# Mutating a nanobody against an EthD domain-containing protein

The target is an EthD domain-containing protein: MMKVYTLHKLKKGSTMEDYKKWSPEDQRVNHEHPLVKSFEVYEVIGADKNTLPEIPLGKDAPFDVIEITEVESWEDFVKLCKDDKLEEIEKTWTEKFLDEDSLVVIAVRKI

The starting binder is a nanobody of 116 residues: EVKLVESGGGLVQPGGSLRLSCAASGSYTHFRTMGWYRQTPGKQRDLVADITSSGSTNYGDSVKGRFTISRDNTKNTVYLQMNSLKPEDTAVYYCYGRGVLVAEYWGQGTQVTVSS

Modelled complex:
């Protein structure tokens, strides 16, 4: 069991408001997929880039969106990414919302 | 289903040129990166060149200055212009595509032979 973090900025010209209108359909498609054990999507509200925390929280973050997908294995995550069932959601995401150059994918497991 | 189909391989004399093409087909084919790897018998596949959807290129050291990669995003096609070919460039050349996420796609390969 692992969690895969997908982190990205929104594409220039898109907004978090528009992303939030679309995201429920993305979440529904992912939740219905048998390989997906859980799927959570978060808005990044800020980041602290200093060694000491500051108040208020800094707004210049390297990402706008974090998706957390729980799967059994990395191989299952790769299968999910190739699955035709996610095709329309991936097309919309890439065309409207993804700043492709910002994209980072990180697999984690609990200590 | 995504398929990558190579063309343009063949036999050429040392110092000659070839142009490889690879077309992607299938339902959804947005590739973050497309490129070429090559393999000789008994060795691992080596990067020849790749190119991102925004046009950033990366070349293997042995081909810099001789090979040029280019891409037509409207046709989902990547090209490799190979100039000043040497016998050591003889290999099977594989088209490669990386989807936006982690999915990777490989072509069947096309033989390039550089010989007198």
């Amino acid at each position: 069991m692992m969690k895969v973090y997908t982190l990205h900025k929104l594409k220039k010209g898109s907004t978090m408001e528009d992303y939030k209108k679309w995201s429920p359909e993305d979440q529904r498609v992912n939740h219905e997929h048998p390989l997906v054990k859980s799927f959570e999507v978060y808005e990044v509200i800020g980041a602290d880039k200093n060694t000491l925390p500051e108040i208020p929280l800094g707004k210049d973050a390297p990402f706008d969106v974090i998706e957390i997908t729980e799967v059994e294995s990395w191989e299952d995550f790769v299968k999910l990414c190739k699955d035709d069932k996610l095709e329309e959601i991936e097309k919309t995401w890439t065309e409207k919302f993804l700043d492709e150059d910002s994209l980072v994918v990180i697999a984690v497991r609990k200590i | 289903e995504v398929k990558l189909v190579e063309s343009g391989g063949g036999l050429v004399q040392p110092g000659g040129s070839l142009r490889l093409s690879c077309a992607a087909s299938g339902s959804y084919t947005h590739f973050r990166t497309m490129g070429w790897y090559r393999q000789t018998p008994g060795k691992q596949r080596d990067l020849v060149a790749d190119i991102t959807s925004s046009g950033s290129t990366n070349y293997g050291d042995s081909v810099k200055g001789r090979f040029t990669i280019s891409r037509d995003n409207t046709k989902n096609t990547v090209y490799l212009q190979m100039n000043s070919l040497k016998p050591e460039d003889t290999a099977v050349y594989y088209c490669y595509g990386r989807g936006v996420l982690v999915a990777e796609y490989w072509g069947q390969g096309t033989q390039v032979t550089v010989s007198s």

The site is mostly helical. It offers hydrophobic side chains, including Trp74, Phe77, Val78, Cys81 and Trp93, along with Lys82, Lys91 and many acidic residues, among them Glu87, Glu90 and Glu100. Of the nanobody's three binding loops, CDR3 covers the hydrophobic patch and target Lys82, CDR1 meets the stretch from Glu87 to Thr94, and CDR2 reaches Glu100.

Residues are numbered sequentially along each chain, without an antibody numbering scheme. All mutations are in the binder, and each variant is built on the running best. Every structure and binding outcome here is computed rather than measured.

## 1. Y28F

Y28F is predicted to be a neutral change. In CDR1, Tyr28 packs against target Lys91 and makes a backbone hydrogen bond with Glu87. Phenylalanine keeps the ring and drops the hydroxyl, but its modelled position is too uncertain for a comparison of contacts. The starting design remains the running best.

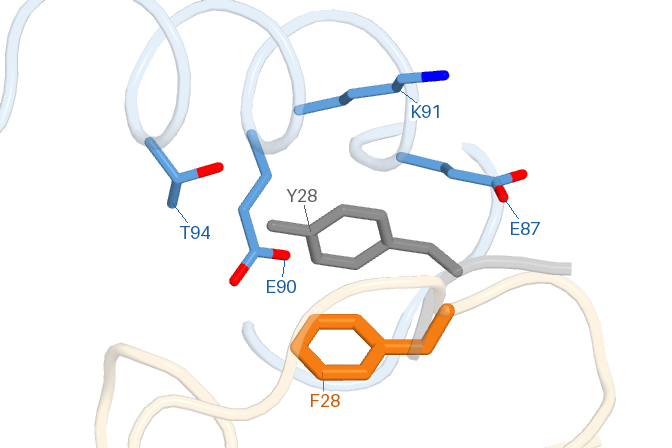
Y28F, with the old side chain in gray, the new one in orange, and target Glu87, Glu90, Lys91 and Thr94 in blue. Here and below, any dashes link polar atoms that lie close in one sampled model; the text counts only contacts that most of the models share.

## 2. L101Y

L101Y probably leaves the predicted affinity unchanged. Leu101 in CDR3 rests on target Cys81 and Trp93. Tyrosine keeps both, adds Phe77 and Val105, and hydrogen-bonds to Thr6. Nearby, binder Val102 gains target Cys81 while binder Val100 loses Trp93. The patch seems to have room for a ring without rewarding it, and leucine stays.

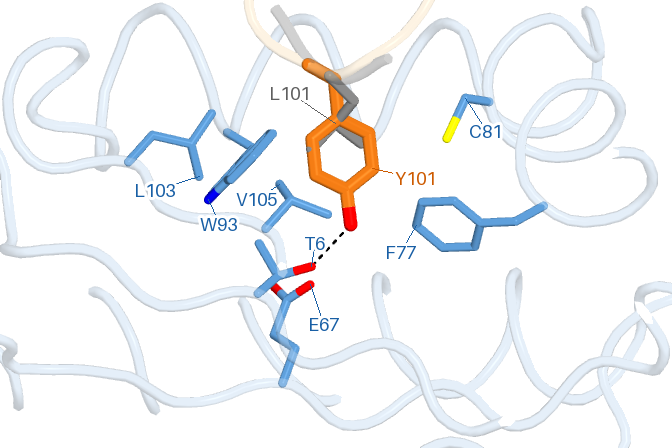
L101Y among target Thr6, Phe77, Cys81, Trp93 and Val105.

## 3. V102P

Relative to the running best, V102P makes the modelled interaction stronger. Val102 in CDR3 touches target Trp74, Phe77 and Val78, whereas proline keeps only the aromatic partners. Neighboring contacts shift, and binder Ser53 loses its hydrogen bond to target Glu100. The contacts do not explain the gain, though proline may hold the backbone in a shape that suits the patch. V102P is carried forward.

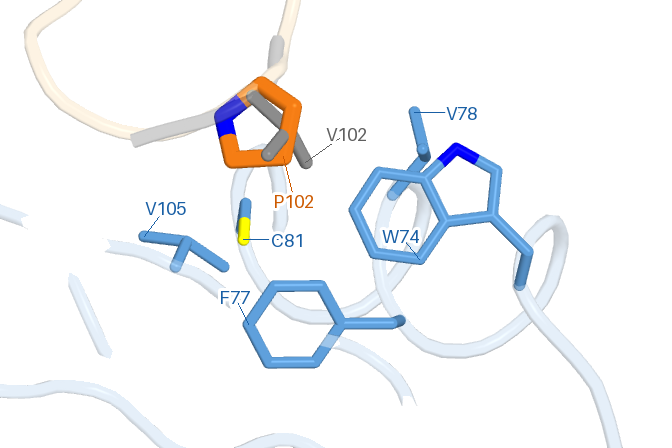
V102P beside target Trp74, Phe77, Val78 and Cys81.

## 4. Y28F

Y28F, now alongside Pro102, is again neutral in the prediction. Here Tyr28 only grazes target Glu87 and Glu90, while phenylalanine lies against Lys91 and makes a backbone hydrogen bond with Glu87. The hydroxyl appears to matter little in either background. The running best keeps tyrosine.

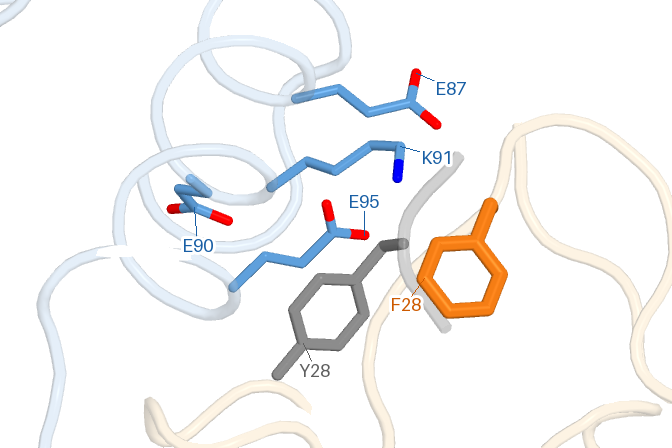
Y28F with target Glu87, Glu90, Lys91 and Glu95.

## 5. G99K

G99K registers as a predicted affinity gain. Gly99 in CDR3 has no lasting contact, but lysine forms a salt bridge with target Glu90 and a hydrogen bond to the backbone of Cys81. Binder Arg32 and Ser53 also gain polar contacts with target Glu100, and binder Ala103 meets Cys81. A long, positive side chain plausibly suits the acidic border of the patch. G99K joins the running best.

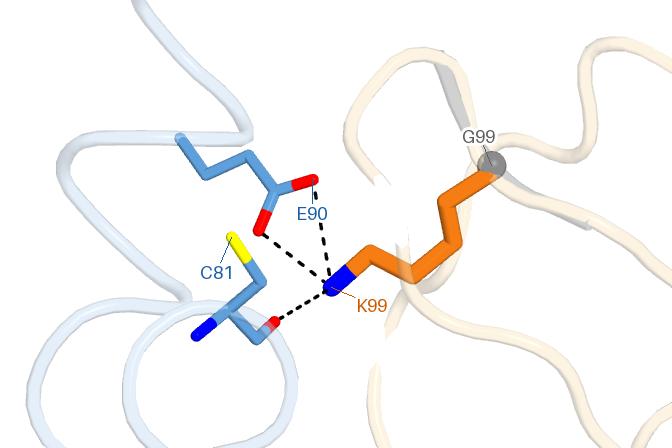
G99K with target Cys81 and Glu90.

## 6. S27Q

S27Q makes the computed interaction neither stronger nor weaker. Ser27 in CDR1 both touches and hydrogen-bonds to target Glu87. Glutamine keeps the contact without the bond, which suggests that the bond is worth little, as is common where water competes for polar groups. Serine stays.

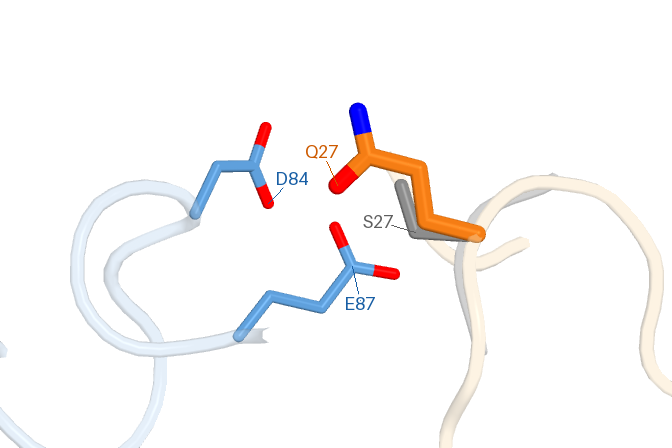
S27Q near target Asp84 and Glu87.

## 7. A103W

A103W is a large predicted setback. Ala103 in CDR3 sits against target Cys81 and Lys82. Tryptophan cannot be placed reliably, so its contacts are unknown, but a reasonable inference is that an indole ring does not fit where a methyl group did. Alanine is retained.

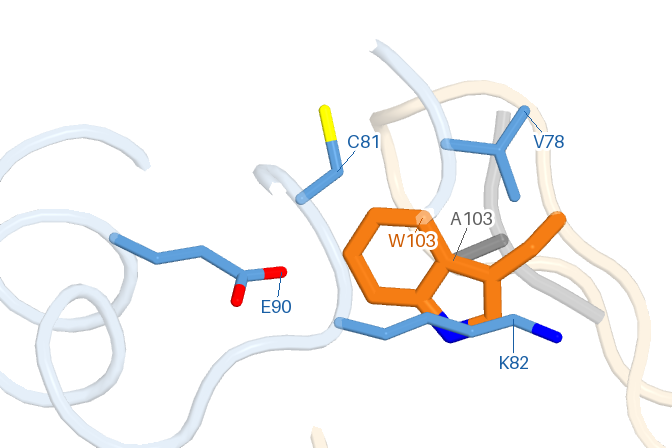
A103W with target Val78, Cys81, Lys82 and Glu90.

## 8. Y28R/L101F

For Y28R/L101F, the prediction points to an affinity loss. Arg28 trades packing against target Lys91 for a salt bridge with Glu88, while Phe101 adds target Phe77 and Glu90 to leucine's partners. Other contacts shift too: binder Thr29 and Lys99 gain some, while Ser27, His30 and Arg32 lose some. Disturbance of CDR1 may outweigh the additions, but neither mutation can be blamed alone. Both are dropped.

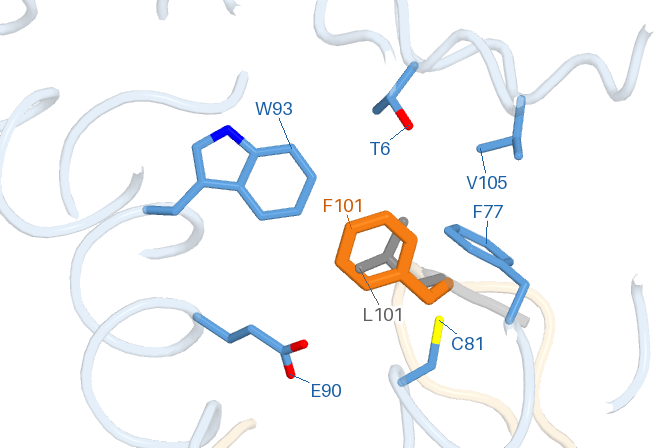
L101F among target Phe77, Cys81, Glu90 and Trp93.

## 9. H30Y

Relative to the running best, H30Y strengthens the predicted interaction. His30 in CDR1 touches target Thr94 and hydrogen-bonds to Glu100. Tyrosine does both and also packs against Glu100, so its larger ring may cover this surface better. The explanation is incomplete, since binder Ser53 and Lys99 lose polar contacts in the same model. H30Y is carried forward.

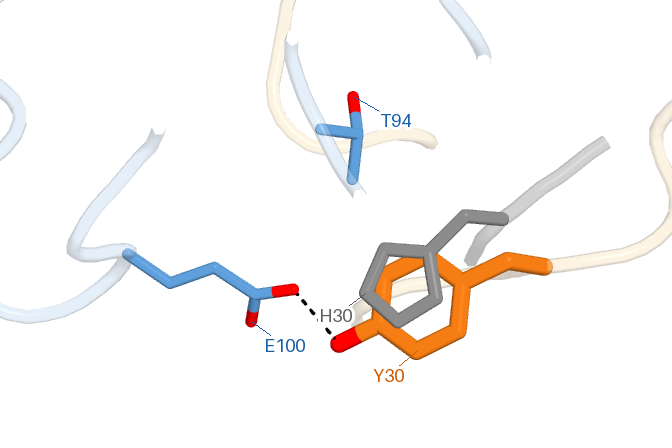
H30Y with target Thr94 and Glu100.

## 10. S27F/F31L

S27F/F31L, both in CDR1, is a predicted improvement. Phe27 replaces serine's hydrogen bond with packing across target Glu87, Glu88 and Lys91, charged residues whose methylene groups can support a ring. Binder Tyr28 shifts toward target Thr94 and Glu95, and binder Glu1 gains a backbone hydrogen bond with Glu87. Position 31 has no stable contact before or after, though an indirect effect is possible. Both mutations are kept.

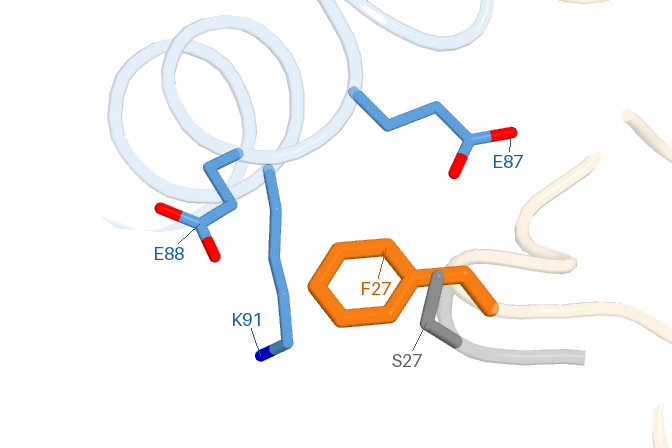
S27F with target Glu87, Glu88 and Lys91.

## 11. K99G

K99G brings a large loss of computed affinity. In the running best, Lys99 lies against target Glu90 and once more forms a salt bridge with it. Glycine offers neither contact and may also loosen CDR3. The reversion agrees with variant 5 on the value of this lysine, which stays.

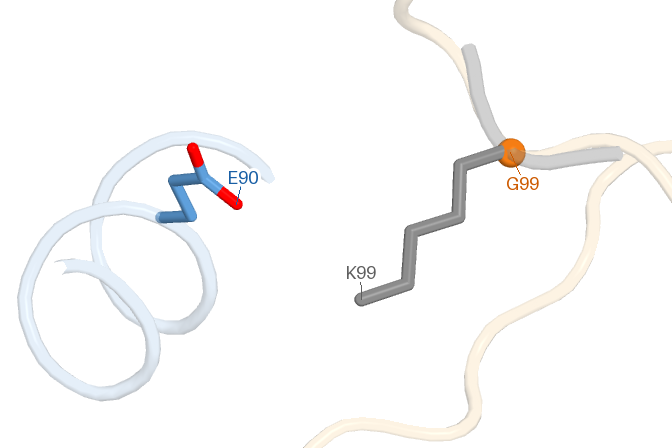
K99G beside target Glu90.

## 12. Y105G

Y105G makes the modelled interaction much weaker. Tyr105, at the end of CDR3, leans on target Lys82, and glycine leaves no lasting contact there. Binder Tyr28 also loses target Glu90 and Thr94. The ring probably both covers the lysine and supports the shape of the loops. Tyrosine is retained.

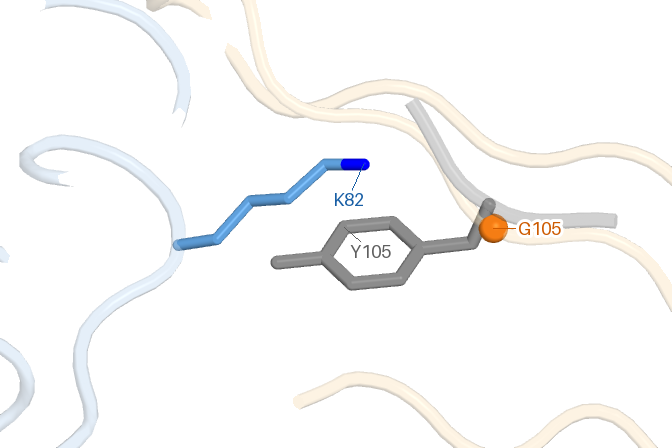
Y105G beside target Lys82.

## 13. S53L/P102L

S53L/P102L is predicted to be a severe setback. Ser53 in CDR2 only brushes target Glu100, whereas Pro102 sits against target Trp74, Phe77 and Cys81. Neither leucine has a dependable modelled position. Losing proline is a plausible cause, given variant 3, but a hydrophobic residue near the target's Glu100 could also contribute. The pair is discarded.

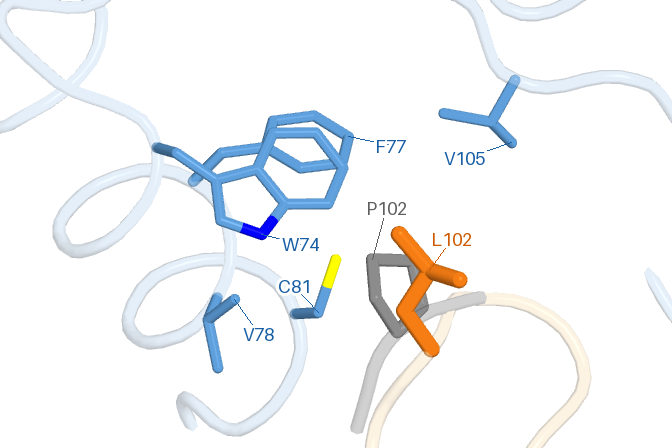
P102L with target Trp74, Phe77, Val78 and Cys81.

## 14. R32K

R32K has little apparent effect on predicted affinity. Arg32 in CDR1 packs against target Glu100 and forms salt bridges with Glu100 and Asp101, and lysine reproduces all of this. Either positive group seems to serve this acidic pair. The running best keeps arginine.

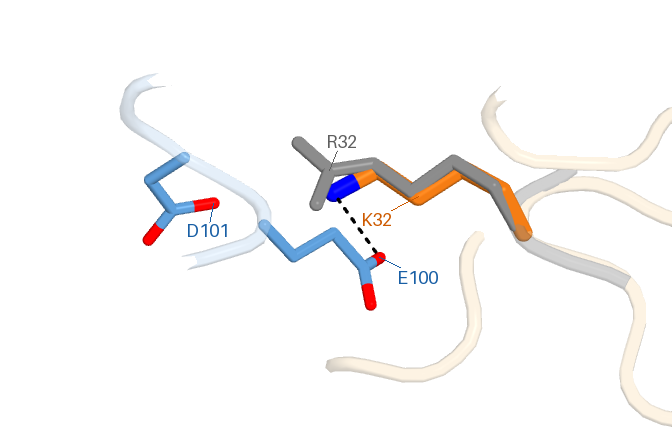
R32K with target Glu100 and Asp101.

## 15. Y28F/Y30H

Relative to the running best, Y28F/Y30H leaves the computed interaction about as strong. Phe28 keeps tyrosine's packing across target Glu90, Lys91, Thr94 and Glu95. His30 still touches target Thr94 and Glu100 and hydrogen-bonds to the latter. Tyrosine's advantage in variant 9 may therefore depend on the surrounding loop. Both tyrosines stay.

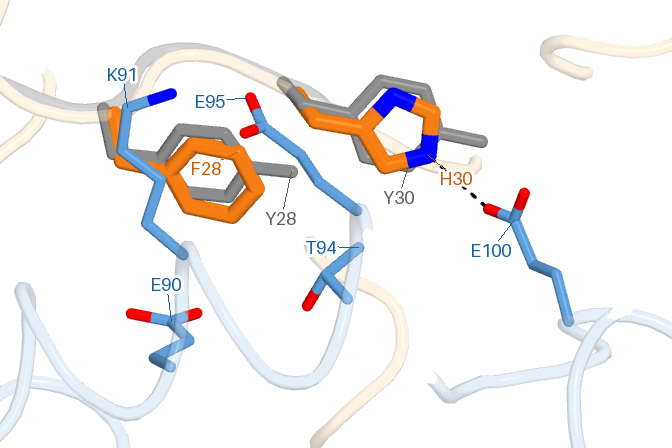
Y28F/Y30H with target Glu90, Lys91, Thr94, Glu95 and Glu100.

## 16. Y30T/E104S

Y30T/E104S is a predicted setback. Thr30 loses tyrosine's hold on target Thr94 and Glu100, and binder Tyr28 and Arg32 lose packing as well. In CDR3, Ser104 preserves glutamate's backbone hydrogen bond with target Lys82. The contacts implicate the shorter side chain at position 30, although this variant does not isolate it. Neither mutation is kept.

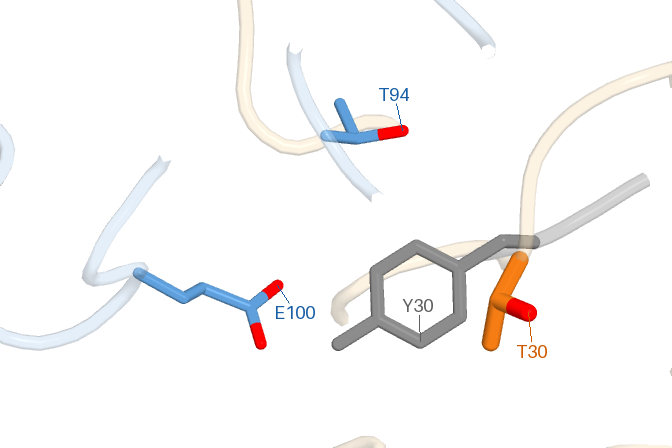
Y30T with target Thr94 and Glu100.

## 17. Y30N/E104W

Y30N/E104W lowers the expected affinity. Asn30 scarcely reaches target Thr94 and loses Glu100. Trp104 keeps the backbone bond with target Lys82 and adds packing against Val78. As in variant 16, losing the ring at position 30 is a likely cause, but both variants also remove binder Glu104, whose side chain could matter. The running best is unchanged.

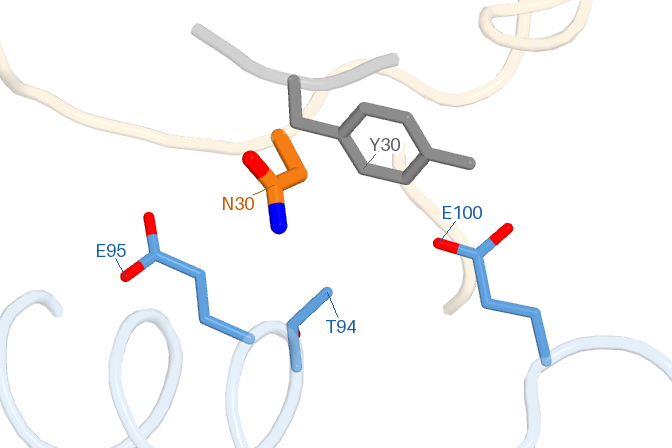
Y30N with target Thr94, Glu95 and Glu100.

## 18. F27T

F27T makes the predicted interaction weaker. Threonine hydrogen-bonds to target Glu87, as serine did, but gives up the ring's packing across Glu87, Glu88 and Lys91. Binder Tyr28 also slips away from target Thr94 and Glu95. Because binder Leu31 is unchanged, this variant supports a contribution from Phe27 itself in variant 10. Phenylalanine stays.

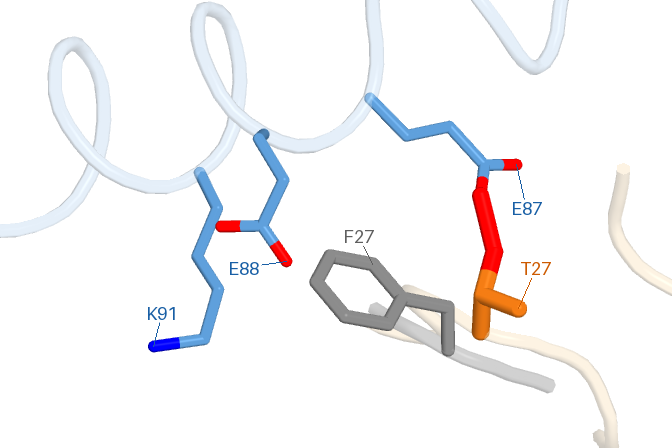
F27T with target Glu87, Glu88 and Lys91.

## 19. Y28Q/Y105Q

Y28Q/Y105Q is a large setback in the prediction. Tyr28 spans target Glu90, Lys91, Thr94 and Glu95, whereas glutamine only skims Glu87 and Lys91. Gln105 likewise keeps little of tyrosine's contact with target Lys82. Flexible amides appear to be poor substitutes for broad rings, although the loss cannot be divided between the two positions. Both mutations are dropped.

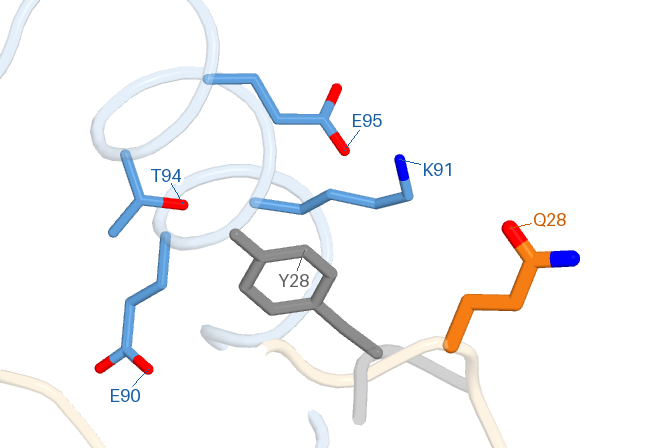
Y28Q with target Glu90, Lys91, Thr94 and Glu95.

## The final design

The overall best is variant 10, which carries S27F/H30Y/F31L/G99K/V102P relative to the start. It is predicted to bind far better than the starting design, and its interface is modelled with confidence.

Its sequence is: EVKLVESGGGLVQPGGSLRLSCAASGFYTYLRTMGWYRQTPGKQRDLVADITSSGSTNYGDSVKGRFTISRDNTKNTVYLQMNSLKPEDTAVYYCYGRKVLPAEYWGQGTQVTVSS

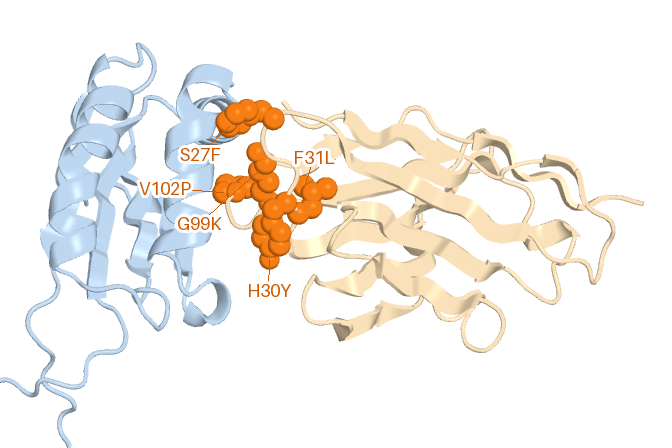
The final complex, with the target in pale blue, the binder in pale orange, and side chains that differ from the start as orange spheres.

## What this target wants from a binder

The predictions favor a compact, nonpolar CDR3 segment over target Trp74, Phe77, Cys81 and Trp93, supplied here by binder Val100, Leu101, Pro102 and Ala103. Proline is preferred to valine at position 102, while position 101 also accepts tyrosine. On either side of this segment, they favor binder Lys99 for target Glu90 and binder Tyr105 for target Lys82.

In CDR1, the predictions favor rings laid along the charged helical surface: phenylalanine at position 27, tyrosine or phenylalanine at 28, and tyrosine at 30, where histidine can serve in some settings. Either arginine or lysine at position 32 pairs with target Glu100 and Asp101.

The changes to avoid, by these predictions, are great bulk at position 103, glycine at 99 or 105, and a small polar residue at 27. Paired mutations argue less directly against leucine at 102 and against removing the rings at 28 and 30. Added contacts alone do not ensure a predicted gain, so each side chain must be judged together with its effect on the neighboring loops.